Lecture Notes: Designing a Minibinder Against an ArsR Family Transcriptional Regulator

The target is an ArsR family transcriptional regulator from Bacteria.

Target sequence: MFDYHKTMETVELAKIFKALSNEQRLNLFKMLYQWNSEAEGEEYVCYDGVDRCFTKACCSLPLSRSTVSHHFKELQNAGLITVTRSGQCFCCKINQDAVQAIRDFLKAL
Starting binder sequence: NILGVDFESMSGKELYDYFTQNVEEVAKAIKSDEELDRIFFIFYERLVEADRRGDEDEEDMLEYAQDLLWNRWKALQ

Modelled complex:
């Protein structure tokens, strides 16, 4: 293994894998990815035009509101999603660079 | 502004104090899913800020207050 960049990429990958190591958070991420993919041709990634990703997740998963908020925070901290304000609401977007880093890692194995 | 209160100006600890003392009135005053989501986004922003500072107590307070509002609001539906 002669990967000159191993230390920096490995540290960031470890943060990503740690964030995805929880089954509930992994399922949430998969749902968010699917929702983002379905809206890819739109102007921004949000549910039903009112940007209610947290509420939609709370309605779709048997989790408390605080648990859903905690999982969003962990995904955001790991760089897997961004949560930004868009006018009167917020929007959740997948960080495709983080996803690509996972793909690249697996391809190189 | 719900109840004439500017939640955007409140710190995480102020949100906790207000909502633990007034959750019934806030839950009754929310008229739409959009108003609810705006409040929860403010909680989320404060949660991220508390996490960045390593303030675990404020994180717990915010998580508790979020669940308090969510559960009361759902009960009124």
């Amino acid at each position: 293994m002669f990967d000159y960049h191993k230390t920096m990429e490995t540290v960031e990958l470890a943060k990503i894998f740690k964030a995805l190591s929880n089954e509930q958070r992994l399922n949430l991420f998969k749902m968010l990815y699917q929702w983002n993919s379905e809206a890819e041709g739109e102007e921004y990634v949000c549910y039903d035009g009112v940007d209610r990703c947290f509420t939609k997740a709370c309605c779709s998963l048997p989790l408390s509101r605080s648990t859903v908020s905690h999982h969003f925070k962990e995904l955001q901290n790991a760089g897997l999603i961004t949560v930004t304000r868009s006018g009167q609401c917020f929007c959740c977007k997948i960080n495709q660079d983080a996803v690509q880093a996972i793909r690249d890692f697996l391809k190189a194995l | 502004n719900i109840l004439g209160v500017d939640f955007e100006s409140m710190s995480g600890k102020e949100l906790y104090d207000y909502f633990t003392q007034n959750v019934e009135e806030v839950a009754k005053a929310i008229k739409s899913d959009e108003e609810l989501d705006r409040i929860f986004f403010i909680f989320y922003e404060r949660l991220v800020e508390a996490d960045r500072r390593g303030d675990e107590d404020e994180e717990d307070m915010l998580e508790y207050a979020q669940d308090l509002l969510w559960n009361r609001w759902k009960a009124l539906q």

Every structure here is a computed model, and every change in binding was a prediction, not a laboratory measurement.

1. The first mutant carried Arg38→Met and Phe40→Leu, both on the binder's helix 2. In the starting design, Arg38 made only slight contact with the target's Gln88, while Phe40 packed against the target's Arg65. The mutant came out behind in the prediction, so the starting design remained the incumbent. Met38 packed on target residues Arg85 and Gln88, and Leu40 still packed on Arg65. Elsewhere, however, binder Leu47 lost its packing on Ser69 and Lys73, and binder Asp51 lost its hydrogen bond to Asn77. Those indirect losses may have outweighed the local gain.

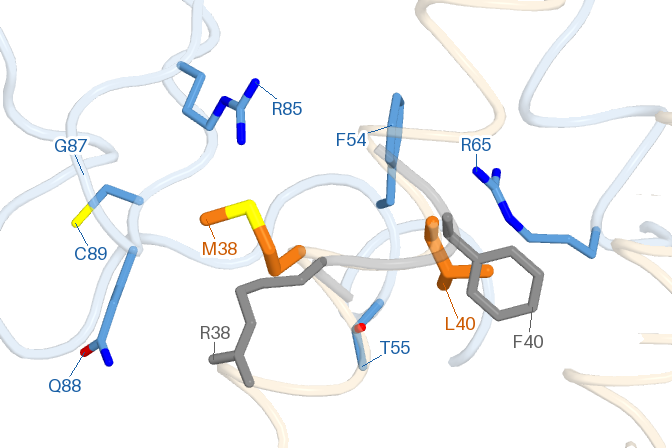
Close-up of Arg38→Met and Phe40→Leu, with the old side chains in gray, the new ones in orange and target residues, including Arg65, Arg85 and Gln88, in blue. The close-ups each come from a single predicted structure, whose polar contacts are dashed; some don't hold up in repeat predictions, and the text doesn't count them.

2. The next mutant paired Phe40→Leu with Glu63→Lys. Phe40, on helix 2, packed on the target's Arg65; Glu63, on helix 3, packed on the target's Ser66. The pair was expected to reduce affinity, and the incumbent stayed in place. Both new side chains kept the packing of the old ones, but the nearby binder residue Glu59 lost its salt bridge with the target's Lys73. A likely reason is charge: Lys63 brought a positive group to a region where the target already had one.

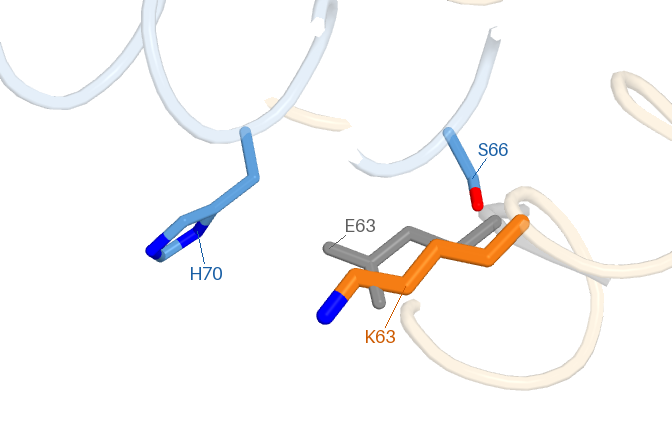
Close-up of Glu63→Lys beside the target's Ser66 and His70.

3. This mutant combined Asp37→Asn on helix 2 with Asp67→Thr on helix 3. In the incumbent, Asp37 packed on the target's Arg52 and hydrogen-bonded to Thr55. Asp67 packed on Ser66, hydrogen-bonded to it, and also reached the backbone of Arg65 and Ser66. The calculation strongly disfavored the mutant, and the incumbent was kept. The model did not place the mutant reliably on the target, so no new contacts can be described. Both mutations removed a negative charge near target arginines, which may have contributed, but their effects cannot be separated.

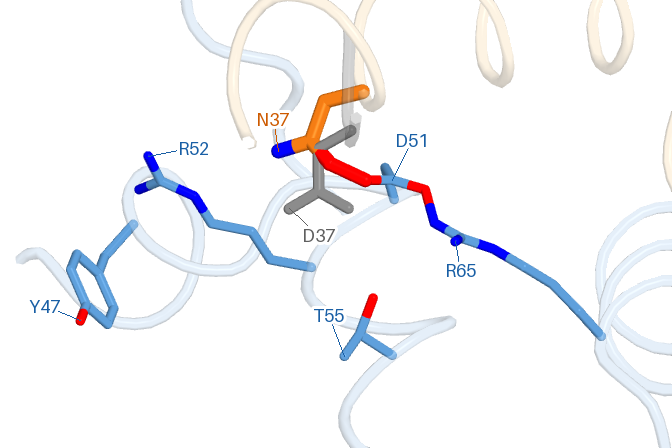
Close-up of Asp37→Asn near target residues Arg52, Thr55 and Arg65.

4. Here Tyr44→Trp and Leu47→Gln were made together on helix 2. Tyr44 packed on target residues Phe54, Phe72, Lys73, Gln76 and Val83, and also hydrogen-bonded to Gln76 and to the backbone of Phe72 and Lys73. Leu47 packed on Ser69 and Lys73. The modelled interface deteriorated, and the incumbent was unchanged. Trp44 kept its packing on Phe54, Gln76 and Val83 but made none of tyrosine's hydrogen bonds, while Gln47 gained one to Ser69. The lost polar contacts of Tyr44 probably mattered, although Leu47→Gln may have contributed too.

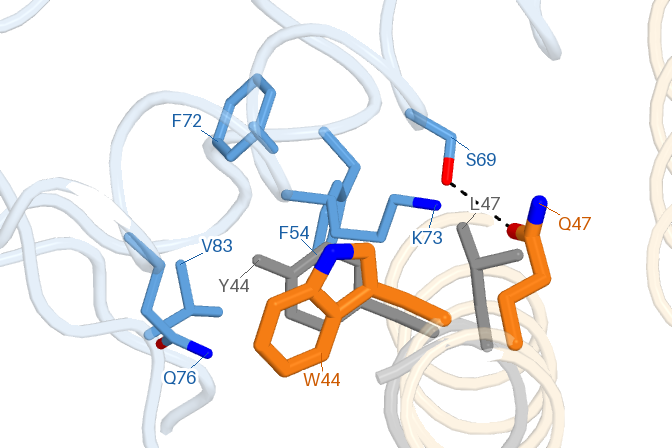
Close-up of Tyr44→Trp and Leu47→Gln among target residues Phe54, Ser69, Phe72, Lys73, Gln76 and Val83.

5. The mutations were Phe41→Met on helix 2 and Trp70→Glu on helix 3. Phe41 packed on the target's Val83, Arg85 and Phe90; Trp70 packed on Cys58 and Arg65. This mutant was favored by the calculation and became the new incumbent. Met41 packed on the target's Asp51, Phe54 and Phe90. Glu70 stayed against Arg65, now with a salt bridge and a hydrogen bond to that residue's backbone. Binder Asp33 also formed a salt bridge with Arg65. Placing a negative charge beside an arginine is a plausible source of the gain, but the share owed to Met41 is unknown.

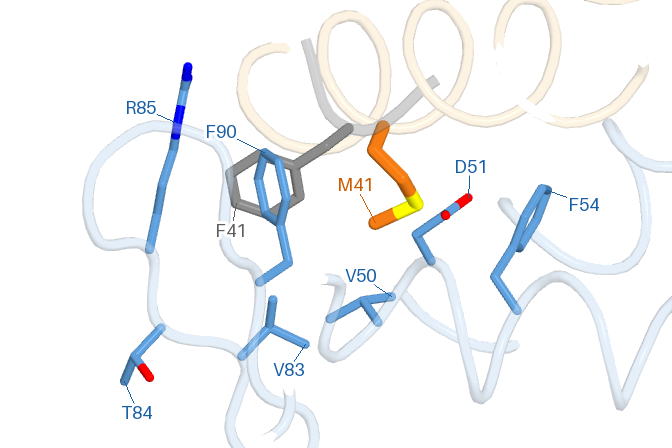
Close-up of Phe41→Met near target residues Asp51, Phe54, Val83, Arg85 and Phe90.

6. Four mutations were made together: Asp37→Trp, Met41→Phe and Asp51→Ala on helix 2, and Gln66→Leu on helix 3. In the incumbent, Asp37 packed on the target's Phe54, hydrogen-bonded to Thr55 and paired with Arg65. Met41 packed on the target's Asp51, Phe54 and Phe90. Binder Asp51 had a salt bridge with Lys73 and a hydrogen bond to Asn77, and Gln66 hydrogen-bonded to Ser69. The combination was expected to weaken binding, so the incumbent held. Trp37 packed on Phe54, Cys58 and Arg65, and Phe41 touched the same residues as Met41. Ala51 kept only packing, and Leu66 made little contact with Ser66. The loss of charged and polar partners at positions 37, 51 and 66 offers a reasonable explanation for the set as a whole.

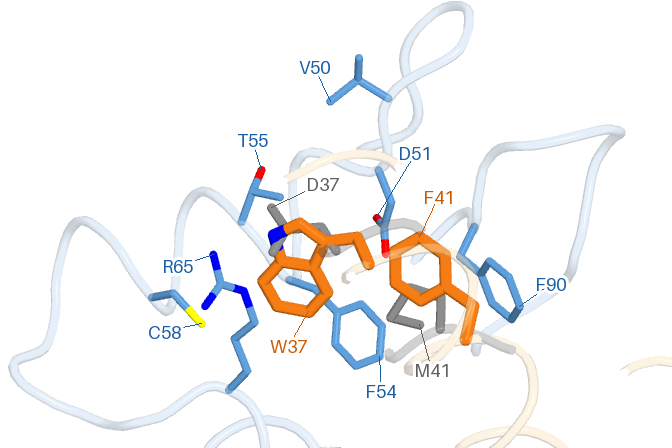
Close-up of Asp37→Trp and Met41→Phe near target residues Asp51, Phe54, Cys58, Arg65 and Phe90.

7. This mutant joined Leu47→Glu on helix 2 to Glu70→Ser on helix 3. Leu47 lay only lightly against the target's Ser69 and Lys73, whereas Glu70 packed on Arg65, formed a salt bridge with it and hydrogen-bonded to its backbone. The mutant fell behind in the prediction and was not carried forward. Glu47 hydrogen-bonded to Ser69, but Ser70 only packed on Arg65. The whole binder also shifted on the target, and binder Asp33 lost its salt bridge with Arg65. Serine has no charge to offer Arg65, which probably hurt, though the shift makes the result harder to assign.

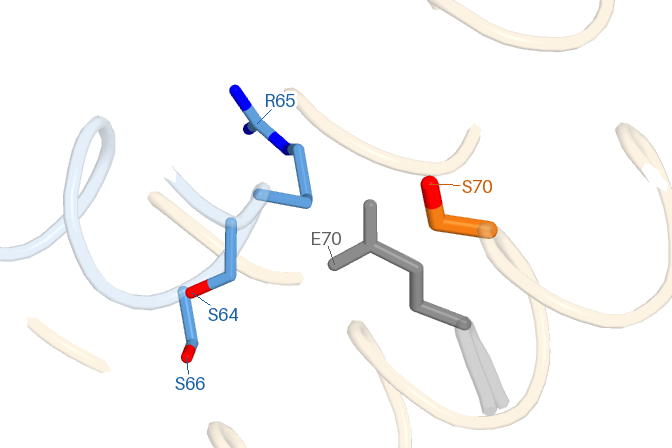
Close-up of Glu70→Ser beside target residues Ser64, Arg65 and Ser66.

8. The mutations were Glu8→Asp, in a loop, and Glu63→Tyr, on helix 3. Glu8 formed a salt bridge with the target's Arg85, and Glu63 packed on His70 and hydrogen-bonded to it. The modelled interface improved, and this mutant became the incumbent. Asp8 preserved the salt bridge, and Tyr63 preserved both kinds of contact with His70. Tyrosine could offer an aromatic surface to the histidine while remaining able to hydrogen-bond, which may explain the gain; a contribution from Asp8 cannot be excluded.

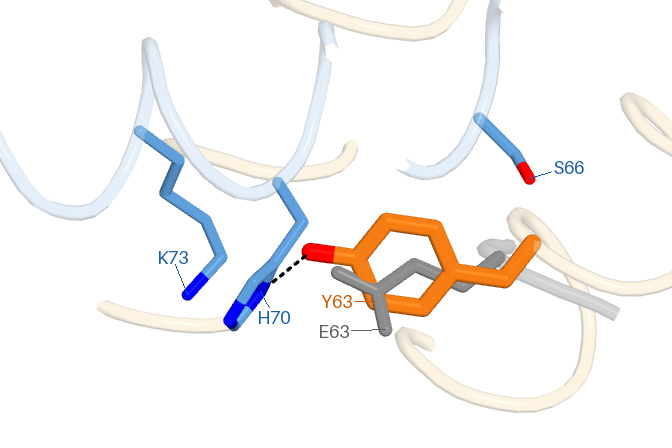
Close-up of Glu63→Tyr near the target's Ser66, His70 and Lys73.

9. Leu15→Gln on helix 1 was tried with Asp51→Ser on helix 2. Leu15 had no lasting contact with the target. Binder Asp51 packed on Lys73, formed a salt bridge with it and hydrogen-bonded to Asn77. The pair was disfavored by the calculation, leaving the incumbent in place. Gln15 still made no lasting contact. Ser51 kept the packing and the hydrogen bond but not the salt bridge. The missing negative charge opposite Lys73 is the likeliest cause, although an effect of Gln15 within the binder was not ruled out.

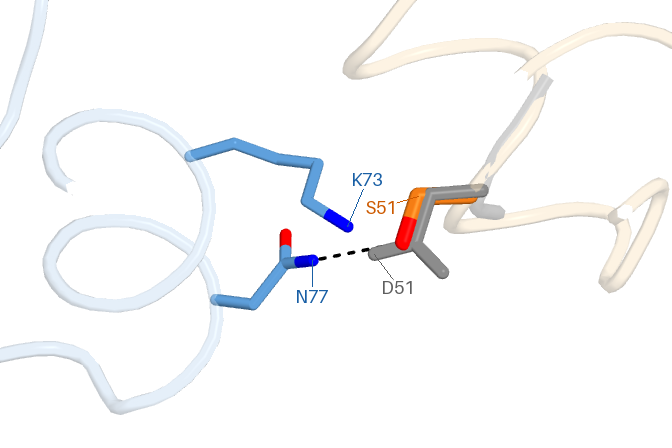
Close-up of Asp51→Ser beside the target's Lys73 and Asn77.

10. This mutant carried Val48→Glu on helix 2 and Gln66→Ser on helix 3. Val48 only grazed the target's Lys73 and Gln76, while Gln66 packed on Ser66 and hydrogen-bonded to Ser69. The predicted loss was large, and the incumbent remained. Glu48 gained a hydrogen bond to Gln76, but the short Ser66 of the binder scarcely reached the target's Ser66. Binder Tyr63 also lost its hydrogen bond to His70. The shorter side chain at position 66 may have cost useful contact, but this seems too little to account for so large a drop.

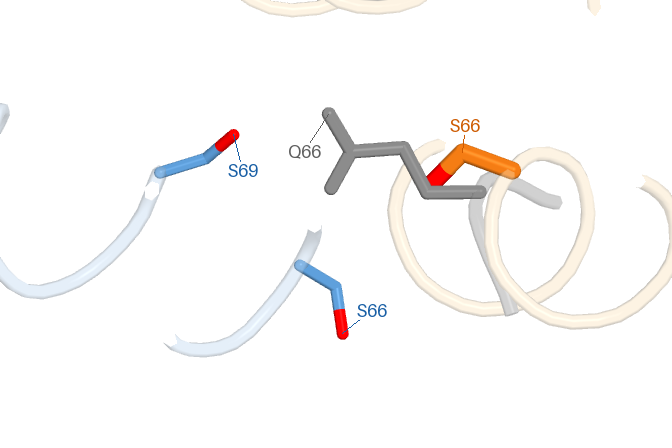
Close-up of Gln66→Ser near the target's Ser66 and Ser69.

11. Val48→Glu appeared again, now with Asp51→Glu, both on helix 2. Val48 still had only marginal contact with the target's Lys73 and Gln76, and Asp51 still packed on and paired with Lys73 while hydrogen-bonding to Asn77. The mutant was again far behind in the prediction, and the incumbent did not change. Glu48 hydrogen-bonded to Gln76, and Glu51 reproduced every kind of contact that Asp51 had made. The listed contacts therefore do not explain the result.

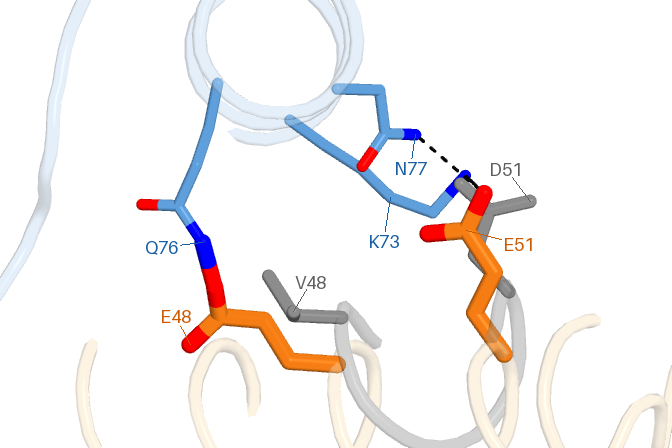
Close-up of Val48→Glu and Asp51→Glu near the target's Lys73, Gln76 and Asn77.

12. Four mutations came together: Ile2→Leu in a loop, Asp33→Pro and Phe40→Met on helix 2, and Gln66→Met on helix 3. Ile2 had no lasting target contact, and Asp33 made only a faint one with Arg65. Phe40 packed on the target's Phe54 and Arg65; Gln66 packed on Ser66 and hydrogen-bonded to Ser69. The mutant was expected to enhance affinity and became the new incumbent. Positions 2 and 33 were little changed at the interface, Met40 kept both of Phe40's partners, and Met66 packed on Ser66 without the hydrogen bond to Ser69. Tyr63 of the binder also came to pack on Ser66. The flexible, nonpolar methionines may have fitted well here, but no single mutation can claim the gain.

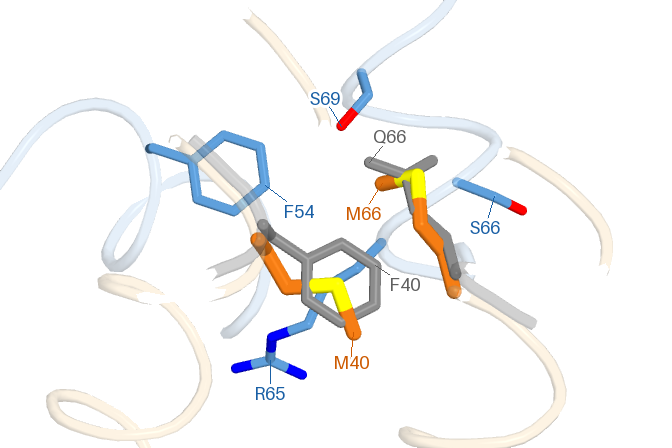
Close-up of Phe40→Met and Gln66→Met near target residues Phe54, Arg65, Ser66 and Ser69.

13. Glu34→Asn and Arg38→Lys were tested together on helix 2. Glu34 packed on the target's Tyr47; Arg38 packed on Val50 and hydrogen-bonded to the backbone of Asp48. The calculation put the mutant level with the incumbent, which was retained. Neither Asn34 nor Lys38 held a lasting target contact. The contacts given up at this edge probably contributed little to the predicted affinity, unless opposing effects cancelled.

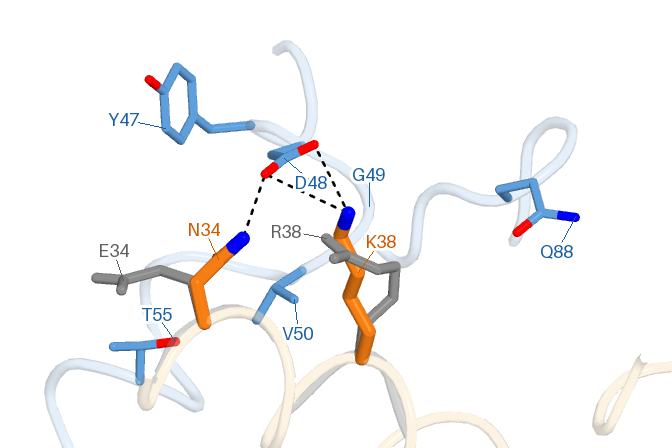
Close-up of Glu34→Asn and Arg38→Lys near target residues Tyr47, Asp48 and Val50.

14. This mutant combined Leu36→Ala, Asp37→Pro and Asp51→Glu on helix 2 with Tyr63→Leu on helix 3. Leu36 packed on the target's Arg65. Asp37 packed on Val50, Phe54 and Thr55, hydrogen-bonded to Thr55 and paired with Arg65. Binder Asp51 engaged Lys73 and Asn77, while Tyr63 packed on Ser66 and His70 and hydrogen-bonded to the latter. The predicted affinity dropped sharply, and the incumbent stayed. The model again gave no dependable placement on the target, so the new contacts are unknown. Proline commonly disrupts a helix when placed within it, a possible cause at position 37, but the other mutations could also have contributed.

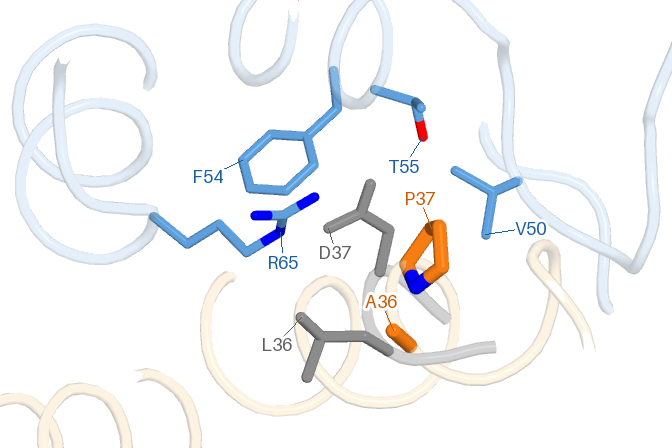
Close-up of Leu36→Ala and Asp37→Pro, with the mutant laid onto the earlier design's pose, near target residues Val50, Phe54, Thr55 and Arg65.

15. The mutations were Asp8→Asn in a loop, Arg38→Tyr on helix 2, and Glu59→Asp and Tyr63→Ile on helix 3. Asp8 paired with the target's Arg85, and Glu59 with Lys73. Arg38 packed on Val50 and hydrogen-bonded to the backbone of Asp48; Tyr63 packed on Ser66 and His70 and hydrogen-bonded to His70. The set came out behind in the prediction, and the incumbent was kept. Asn8 held Arg85 by a hydrogen bond alone, Tyr38 moved to Gln88 and Phe90, Asp59 lost lasting contact, and Ile63 packed only on Ser66. Weaker charge pairing and the loss of Tyr63's contacts with His70 probably acted together.

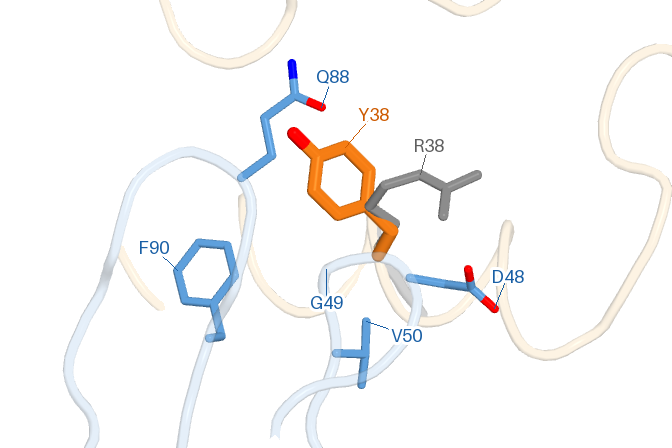
Close-up of Arg38→Tyr near target residues Asp48, Val50, Gln88 and Phe90.

16. Glu45→Asp was paired with Val48→Ile, both on helix 2. Glu45 packed on the target's Arg85 and Phe90 and formed a salt bridge with Arg85, while Val48 made only glancing contact with Lys73 and Gln76. The prediction showed essentially no change, and the incumbent was retained. Asp45 kept the salt bridge and the packing on Phe90, and Ile48 packed on Lys73. Both mutations conserved the character of the original side chain, which fits the neutral result.

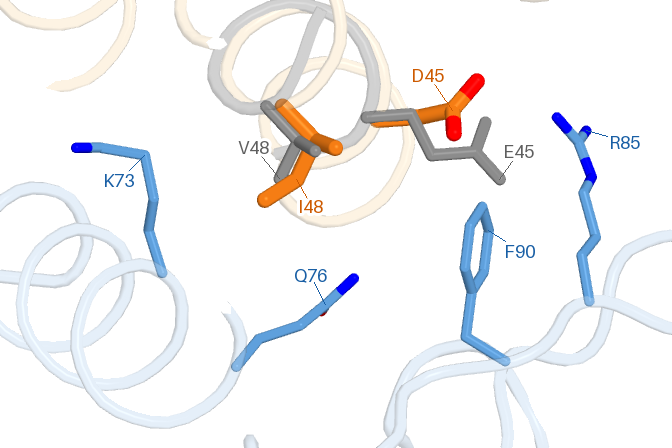
Close-up of Glu45→Asp and Val48→Ile near target residues Lys73, Gln76, Arg85 and Phe90.

17. The mutant carried Asp37→Glu and Tyr44→Phe on helix 2. Asp37 packed on the target's Val50, Phe54 and Thr55, hydrogen-bonded to Thr55 and paired with Arg65. Tyr44 packed on Ser69, Phe72, Lys73 and Val83, and hydrogen-bonded to Gln76 and to the backbone of Phe72 and Lys73. The modelled interface deteriorated, so the incumbent stood. Glu37 kept its hydrogen bond to Thr55 but lost the salt bridge with Arg65. Phe44 retained the packing and added Phe90, yet could not replace the hydrogen bonds, because it lacks tyrosine's hydroxyl group. Either loss, or both, could account for the decline.

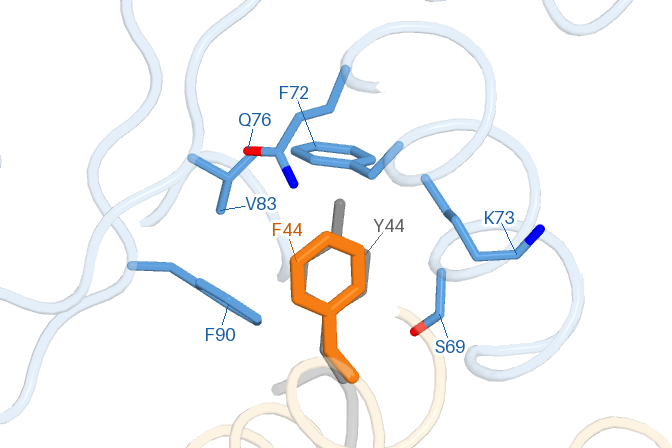
Close-up of Tyr44→Phe near target residues Ser69, Phe72, Lys73, Gln76, Val83 and Phe90.

The overall best design was the mutant of paragraph 12, which was predicted to bind far more strongly than the starting design.

Final binder sequence: NLLGVDFDSMSGKELYDYFTQNVEEVAKAIKSPEELDRIMMIFYERLVEADRRGDEDEEDMLYYAMDLLENRWKALQ

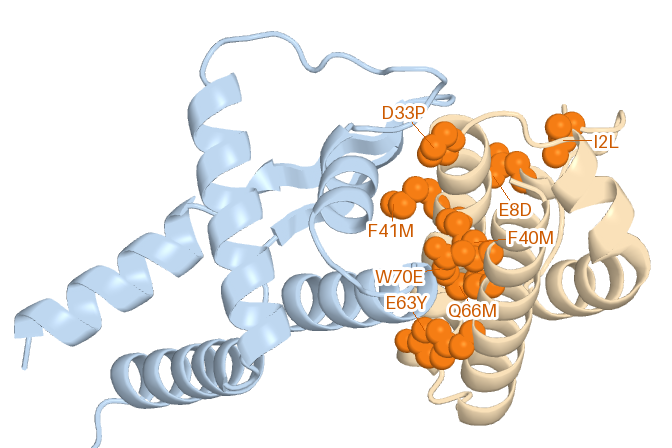
The whole final complex, with the target in pale blue, the binder in pale orange and the side chains that differ from the start shown as orange spheres.

What this target wants from a binder

The predictions favored a binder that set negative side chains against the target's positive ones. On helix 2, Asp37 faced Arg65 and Thr55, and every replacement tried there (Asn, Trp, Pro and Glu) belonged to a mutant that fared worse. Asp51 faced Lys73 and Asn77, and Ala, Ser and Glu all appeared in losing mutants. The case for its charge was clearest with Ser, whose partner mutation lay away from the target; the losses with Glu remained unexplained. Glu70 suited Arg65 better than Ser appeared to, and Glu45 could become Asp with no predicted cost. At position 8, Glu and Asp both paired with Arg85, while Asn occurred only in a losing set.

Tyr44 was best left alone: both Trp and Phe lost its hydrogen bonds, though each was tested alongside another mutation. Tyr63, beside His70, belonged to a winning pair, while Lys, Leu and Ile there all came in losing combinations. An aromatic side chain that could also hydrogen-bond therefore seemed the safest choice at both positions.

Methionine was favored, with less certainty, at positions 40, 41 and 66, where it met a mixed surface including Phe54, Arg65, Phe90 and Ser66. Each arrived in a winning combination, and none was tested alone. Leu40, Phe41, Leu66 and Ser66 were found only in losing ones.

The predictions advised against a positive charge at position 63, proline at position 37 and glutamate at position 48, although each warning came from combined mutations. Polar replacements for Leu47 also fared poorly in company. The edge around positions 34 and 38 was more tolerant, since Asn34 and Lys38 together changed little, but Met38 and Tyr38 both appeared in losing mutants. A new contact was therefore no guarantee of a better prediction, and preserving the central charge pairs and tyrosine hydrogen bonds looked the sounder starting point.